Biochemist: The target is a bacterial glutaredoxin family protein: MSCEITLYTRGDCCLCEEMKEVVRRVAAEFSLRVSETDIDISDDLRRLYGSEVPVLFINGRKAFKYRVTEEELKKRLLREMDPAARH

The starting nanobody, numbered sequentially along its chain, is: QVQLQESGGGLVQAGGSLRLSCAASERIDSMILTGWYRQAPGKEREFVATITSSGFTQYADSVKGRFTISRDNAKNTVYLQMNSLKPEDTAVYYCAAVLFKGYYQEDYWGQGTQVTVSS

In silico complex, binder last:
């Protein structure tokens, strides 16, 4: 199973636009899909993540919030793909 | 099905160098990552170094500055240059490759090559 990436964001959010760009570039390099969700579509999502956006989940676990570099994201994804952890 | 074959292991004195090779039966530039792992007696297999299809490299802290992973796409081969070897580097070294088949991750391993570092 490949990595599942979910990014929660909101409108008028400079940090969100920055994280979208990093995630898009890295996910394309690894041929991974990204689910992007605007938290303002749901009261539940606003309550859960309203103070944490942008927040990035990898395989259902919170991995980054606010900012991430391409190098940090690549390292994190490589750890999730680690064949020794699966061996 | 990807076949991986390691070579270059052996006995070396502390402070010495070895270069490991991993020949792949398919193109290494189409794999998400290829790399090296090692297992010492009584320990779990641990990460040493990886290189992605784009050339991004990552190293375990214990080998940074001493080991270098590289590749030769024309030869379908990944290398591990090991310098300043220590007795603690003694282990069986395994080549591994990861690729995706649809949504599924597939992992491939070589048979291993022994590296023994004497003091």
């Amino acid at each position: 199973m490949s990595c599942e990436i979910t990014l929660y964001t909101r409108g008028d959010c400079c940090l969100c636009e920055e994280m979208k760009e990093v995630v898009r570039r890295v996910a394309a390099e690894f041929s991974l899909r990204v689910s992007e969700t605007d938290i303002d579509i749901s009261d539940d999502l606003r309550r859960l993540y309203g103070s944490e956006v942008p927040v990035l989940f990898i395989n259902g676990r919170k991995a980054f919030k606010y900012r991430v570099t391409e190098e940090e994201l690549k390292k994190r994804l490589l750890r999730e793909m680690d064949p020794a952890a699966r061996h | 099905q990807v076949q991986l074959q390691e070579s270059g292991g052996g006995l070396v004195q502390a402070g010495g160098s070895l270069r490991l090779s991993c020949a792949a039966s398919e193109r290494i530039d189409s794999m998400i990552l290829t790399g090296w792992y090692r297992q010492a007696p009584g320990k779990e297999r641990e990460f040493v170094a990886t290189i992605t299809s784009s050339g991004f490299t990552q190293y375990a802290d214990s080998v940074k500055g001493r080991f270098t992973i590289s590749r030769d796409n024309a030869k379908n081969t990944v290398y591990l240059q090991m310098n300043s070897l220590k007795p603690e580097d003694t282990a069986v070294y395994y080549c591994a490759a990861v690729l995706f088949k649809g949504y599924y991750q597939e992992d491939y391993w070589g048979q291993g090559t022994q590296v023994t570092v004497s003091s």

All structures and binding outcomes here are predicted, not measured.

The first mutant is L33V+D107R. The binder's L33, in CDR1, touches target L78, while D107, in CDR3, meets target P83 and forms a salt bridge with R86. What happens?

Structural biologist: The pair is computed to be strongly unfavorable, and the nanobody can no longer be placed reliably. Arginine may repel target R86, but valine also shortens a hydrophobic contact, so neither edit can be blamed alone.

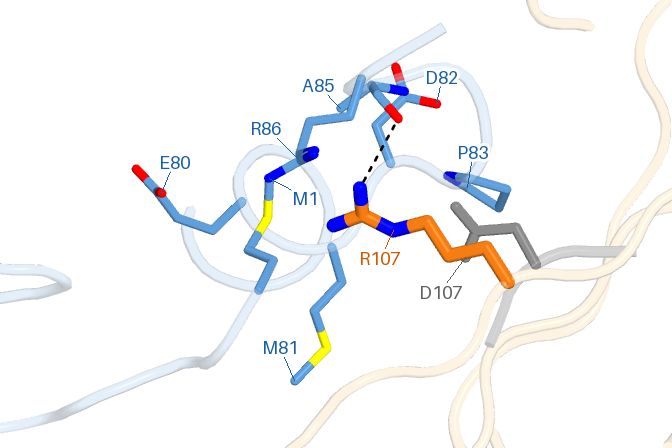
D107R beside target M81, D82, P83 and R86, with the old side chain gray, the new one orange and target residues blue. Here and below, any dashes link polar atoms that lie close in one sampled model; the text goes by what most predictions agree on, which may be fewer bonds.

Biochemist: What about T34M? This CDR1 threonine has no consistent contact with the target.

Structural biologist: It ranks about level with the start. Methionine finds no partner either, which probably explains the indifference.

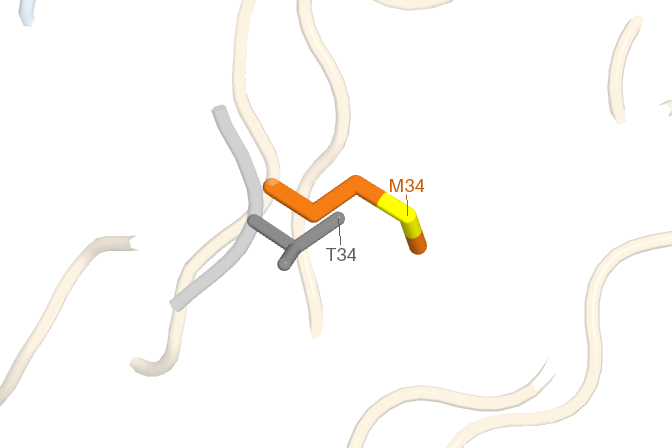
T34M, with no target residue near enough to draw.

Biochemist: In CDR2, S54 hydrogen-bonds to target E29. How does S54A fare?

Structural biologist: The prediction hardly moves. Alanine loses the hydrogen bond but still rests against target E29, so the hydroxyl seems dispensable.

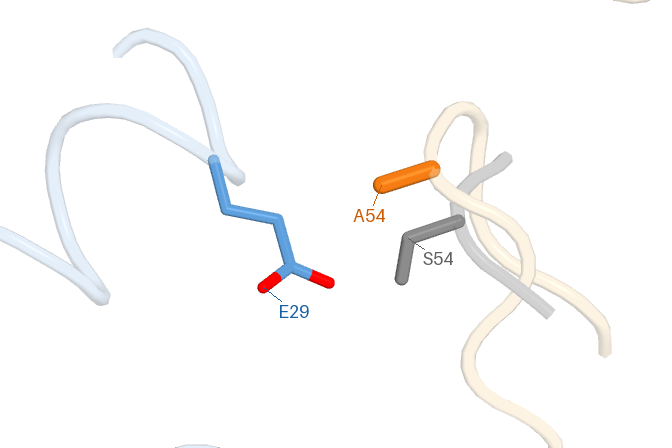
S54A next to target E29.

Biochemist: Y103L+Q105V changes CDR3. Y103 bonds through its backbone to target S2 and touches R33. Q105 lies against target M81 and R86, hydrogen-bonding to both. What is the result?

Structural biologist: The modelled interface deteriorates sharply. No dependable arrangement emerges, so there are no new contacts to read. Both side chains shrink and may lose their reach, but their effects cannot be separated.

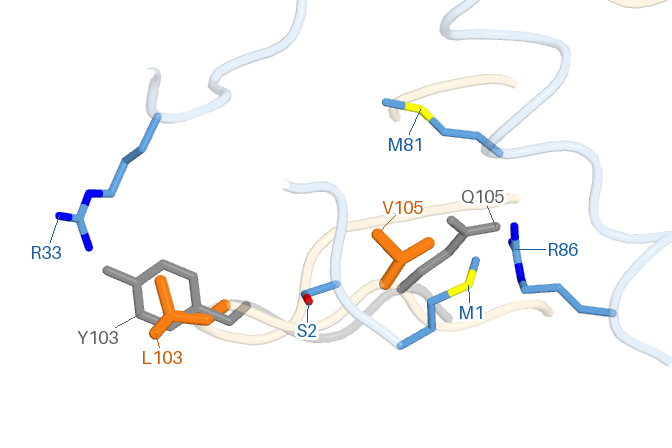
Y103L+Q105V with target S2, R33, M81 and R86.

Biochemist: And Q105N alone, at the glutamine that bonds to the backbone of target M81?

Structural biologist: It comes out far behind the start, again without a reliable placement. Asparagine keeps the amide but is one methylene shorter, which suggests that reach matters here.

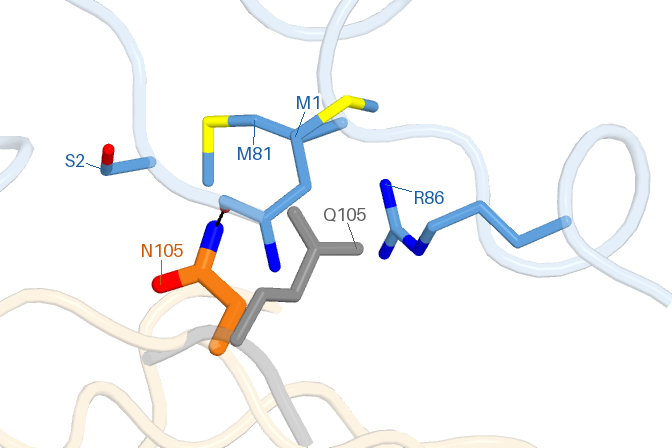
Q105N near target M81 and R86.

Biochemist: The neighboring Y104 only grazes target M1 and S2. What does Y104I do?

Structural biologist: The ranking is essentially unchanged. Isoleucine brushes target M1, and the binder's F100 loses contact with target S2. The aromatic ring at 104 appears to contribute little.

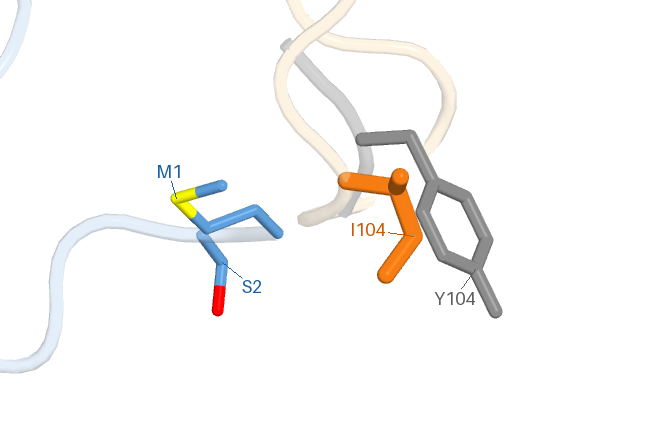
Y104I beside target M1 and S2.

Biochemist: S53, in CDR2, has no lasting target contact. How about S53R?

Structural biologist: It ranks higher and becomes the best design so far. Arginine hydrogen-bonds to target S31 and the backbone of E29, where a helix gives way to a loop. Its long side chain, rich in hydrogen-bond donors, probably reaches acceptors that serine cannot. The binder's I32 also gains contact with target F30, and its F56 with target E71.

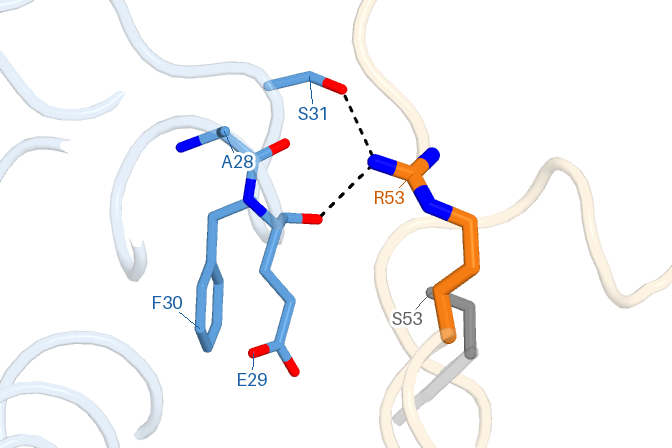
S53R with target A28, E29, F30 and S31.

Biochemist: With S53R carried forward, Q105F replaces the glutamine bonded to target M81 and R86. Where does it land?

Structural biologist: About even with the best design so far. Phenylalanine gives up those hydrogen bonds and lies against target M1, S31, L32 and M81. Meanwhile the binder's F100 loses target L32 and M81, and its T52 loses target F30. A large ring may compensate through packing where the shorter asparagine and valine cannot, although those mutants also lack S53R.

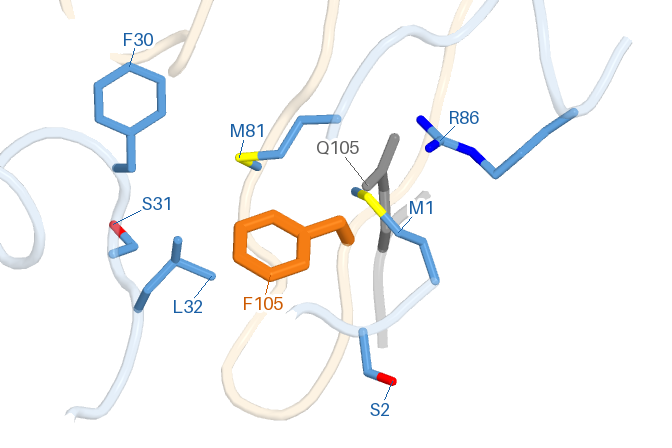
Q105F among target M1, S31, L32, M81 and R86.

Biochemist: In the S53R design, Y104 rests against target M1. What happens with Y104V?

Structural biologist: It is computed to be neutral. Valine makes no persistent contact. The binder's R53 loses its bond to target S31 and its F100 loses target L32, while its S54 gains a backbone bond to target E29. These shifts may cancel.

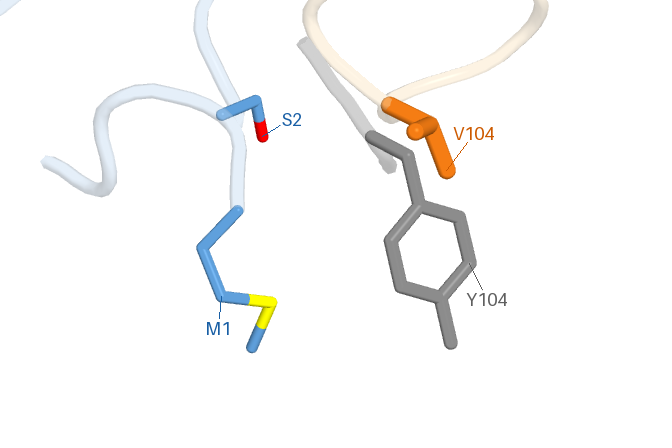
Y104V near target M1 and S2.

Biochemist: Q58, in CDR2, lies against the target's helical residues K75 and L78. What does Q58L change?

Structural biologist: Very little in the ranking. Leucine touches the same residues, so the contact probably relies on side-chain carbons more than on the amide.

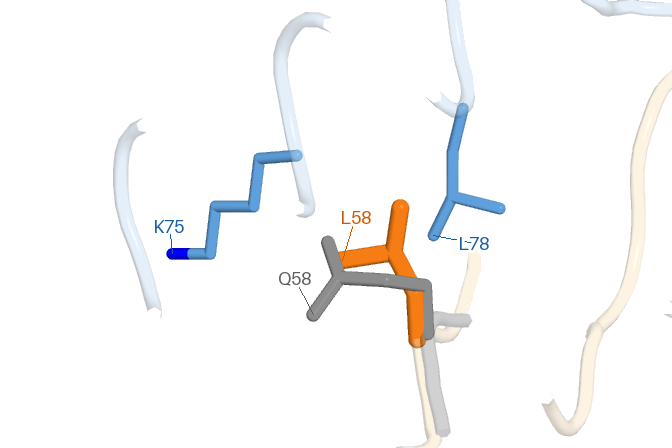
Q58L beside target K75 and L78.

Biochemist: I32V+Q58L combines that edit with one at the CDR1 isoleucine touching target F30. How does the pair do?

Structural biologist: It comes out level, and neither edit is kept. Valine retains target F30 and adds M81, while leucine again meets target K75 and L78. An extra contact does not necessarily improve a prediction.

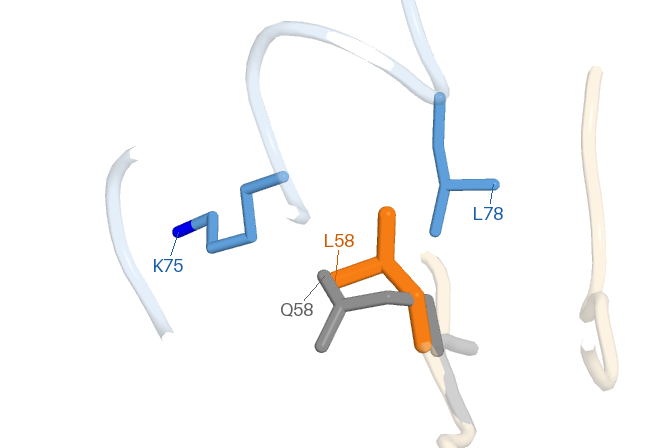
The Q58L edit of I32V+Q58L, with target K75 and L78.

Biochemist: What if Y104E puts an acid in place of the tyrosine touching target M1?

Structural biologist: The modelled interface holds steady. Glutamate hydrogen-bonds to the backbone of target M1, and the binder's F100 loses target L32. A bond to a presumably mobile chain end may be worth little.

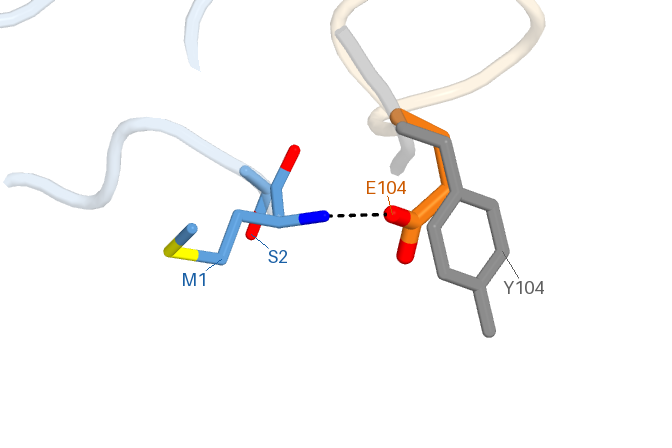
Y104E next to target M1 and S2.

Biochemist: In the best design so far, L33 only skims target L78 and M81. How does L33R compare?

Structural biologist: It ranks about the same. Arginine lies along target L78 and bonds to its backbone, while the binder's Q58 loses target K75. The new bond may merely offset the cost of bringing a charge to a hydrophobic surface.

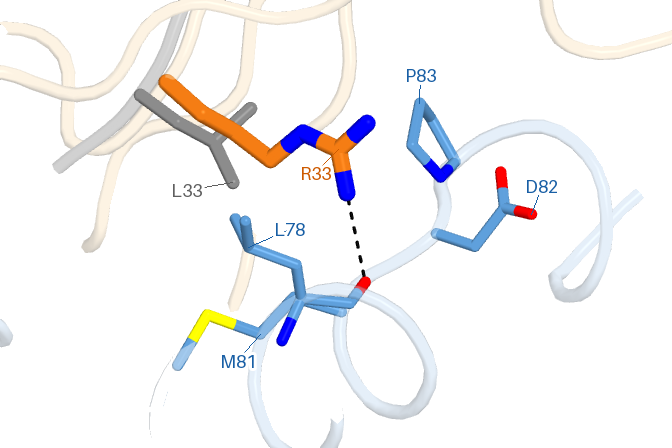
L33R with target L78, M81, D82 and P83.

Biochemist: Y104F removes just the hydroxyl from the ring beside target M1. What follows?

Structural biologist: No appreciable change in rank. Phenylalanine has no regular target contact, though the binder's Y103 gains a hydrogen bond to target R33. Position 104 again looks permissive.

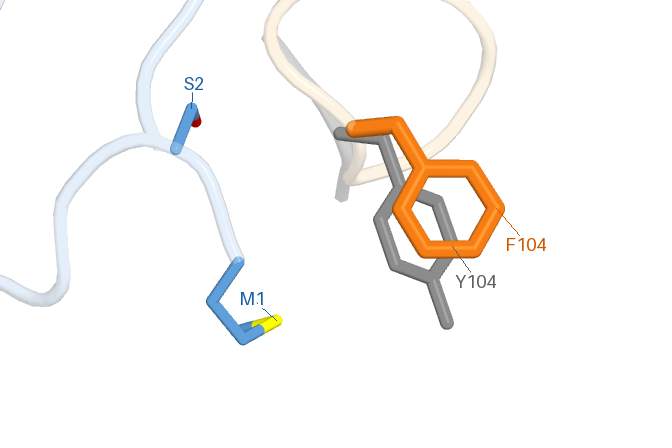
Y104F near target M1 and S2.

Biochemist: L33F+Y104E changes both the leucine skimming target L78 and M81 and the tyrosine touching target M1. What is predicted?

Structural biologist: The modelled interface improves greatly, making this the best design so far. Phenylalanine settles against target L78, M81 and P83, whereas glutamate only brushes target M1 and S2. The binder's I32 gains target M81, and its S54 adds a backbone bond to target E29. Binder Y37 loses its bond to target D82, and binder Y103 its backbone pairing with target S2.

Since Y104E alone is neutral, L33F is the likely driver, though cooperation remains possible. A broad nonpolar ring plausibly covers this hydrophobic patch better than leucine, valine or arginine.

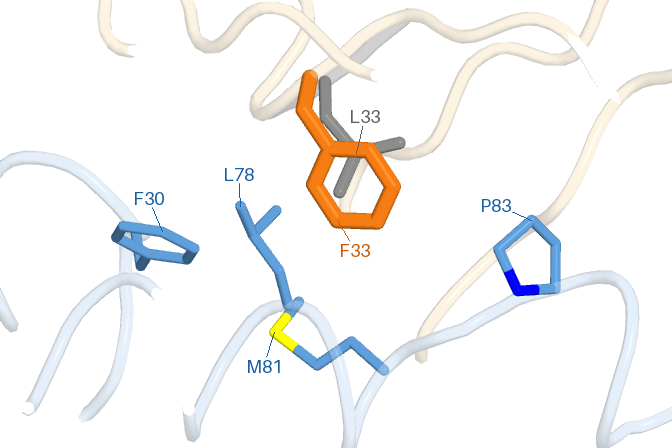
L33F among target F30, L78, M81 and P83.

Biochemist: Building on L33F+S53R+Y104E, what does Q58E do at the glutamine touching target K75 and L78?

Structural biologist: It comes out neither ahead nor behind. Glutamate keeps target K75 but loses L78, and the binder's framework R45 picks up target A84. No salt bridge to the lysine appears, which may be why the charge adds nothing.

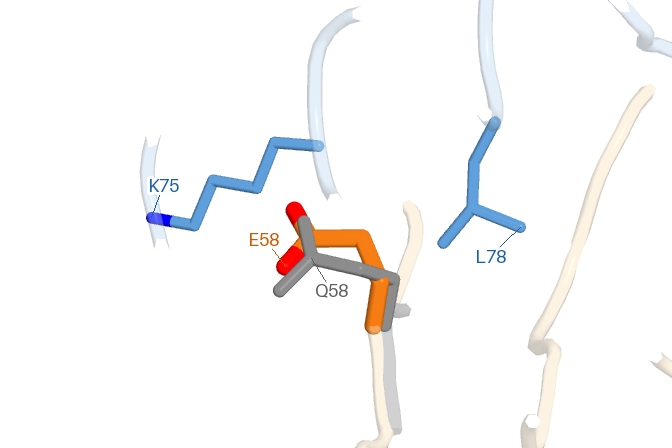
Q58E beside target K75 and L78.

Biochemist: R53 touches target E29 and bonds to its backbone and to target S31. What about R53Y?

Structural biologist: That mutant ranks far lower. Tyrosine makes no sustained contact. The binder's S54 loses its backbone bond to target E29 and its I32 loses target M81, although its T50 gains target L78. Bulk apparently cannot replace arginine's flexible reach and donor groups.

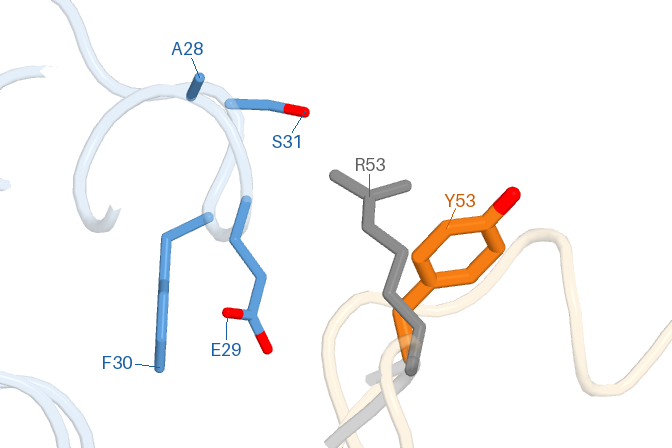
R53Y with target A28, E29, F30 and S31.

Biochemist: R53N+F56T changes that same arginine and the CDR2 phenylalanine lying across target E71, K74 and L78. How does it fare?

Structural biologist: It comes out far behind in the prediction. Asparagine finds no stable partner, while threonine touches target K74 and bonds to E29. The binder's T52 shifts from target L78 to E29, and its I32 and S54 suffer the same losses as with R53Y. Losing arginine could suffice to explain this, so the cost of removing the ring is uncertain.

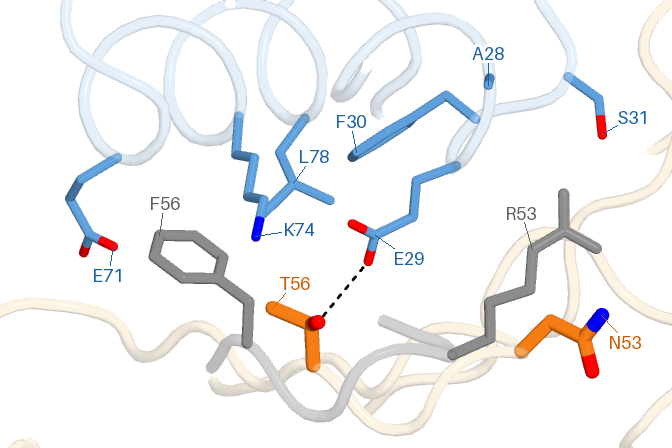
R53N+F56T with target E29, S31, E71, K74 and L78.

Biochemist: Which design is best overall?

Structural biologist: L33F+S53R+Y104E, which ranks far higher than the start and has a confidently predicted interface: QVQLQESGGGLVQAGGSLRLSCAASERIDSMIFTGWYRQAPGKEREFVATITRSGFTQYADSVKGRFTISRDNAKNTVYLQMNSLKPEDTAVYYCAAVLFKGYEQEDYWGQGTQVTVSS

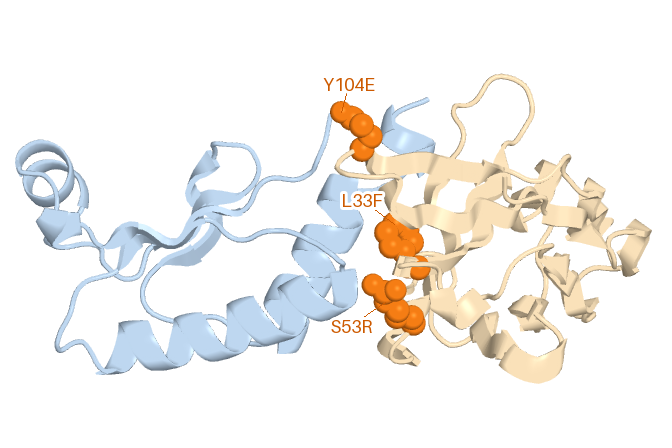
The final complex, with the target pale blue, the binder pale orange and side chains differing from the start as orange spheres.

Biochemist: What does this target want from a binder?

Structural biologist: The predictions favor an aromatic ring at binder position 33, covering target L78, M81 and P83, and arginine at 53, reaching target S31 and the E29 backbone. Around these, binder I32, F56 and F100 supply nonpolar packing, while binder Y37, V98 and W109 surround target P83, though their individual contributions are not isolated.

They also favor a side chain with reach at binder position 105, glutamine or phenylalanine. Keeping binder D107 opposite target R86 looks prudent, although its reversal appears only in a paired edit. Binder positions 34, 54, 58 and 104 tolerate the replacements tried, with no predicted gain from those edits alone. The changes to avoid are shortening 105, trading away the arginine at 53 and, less certainly, shrinking 33, 56 or 103.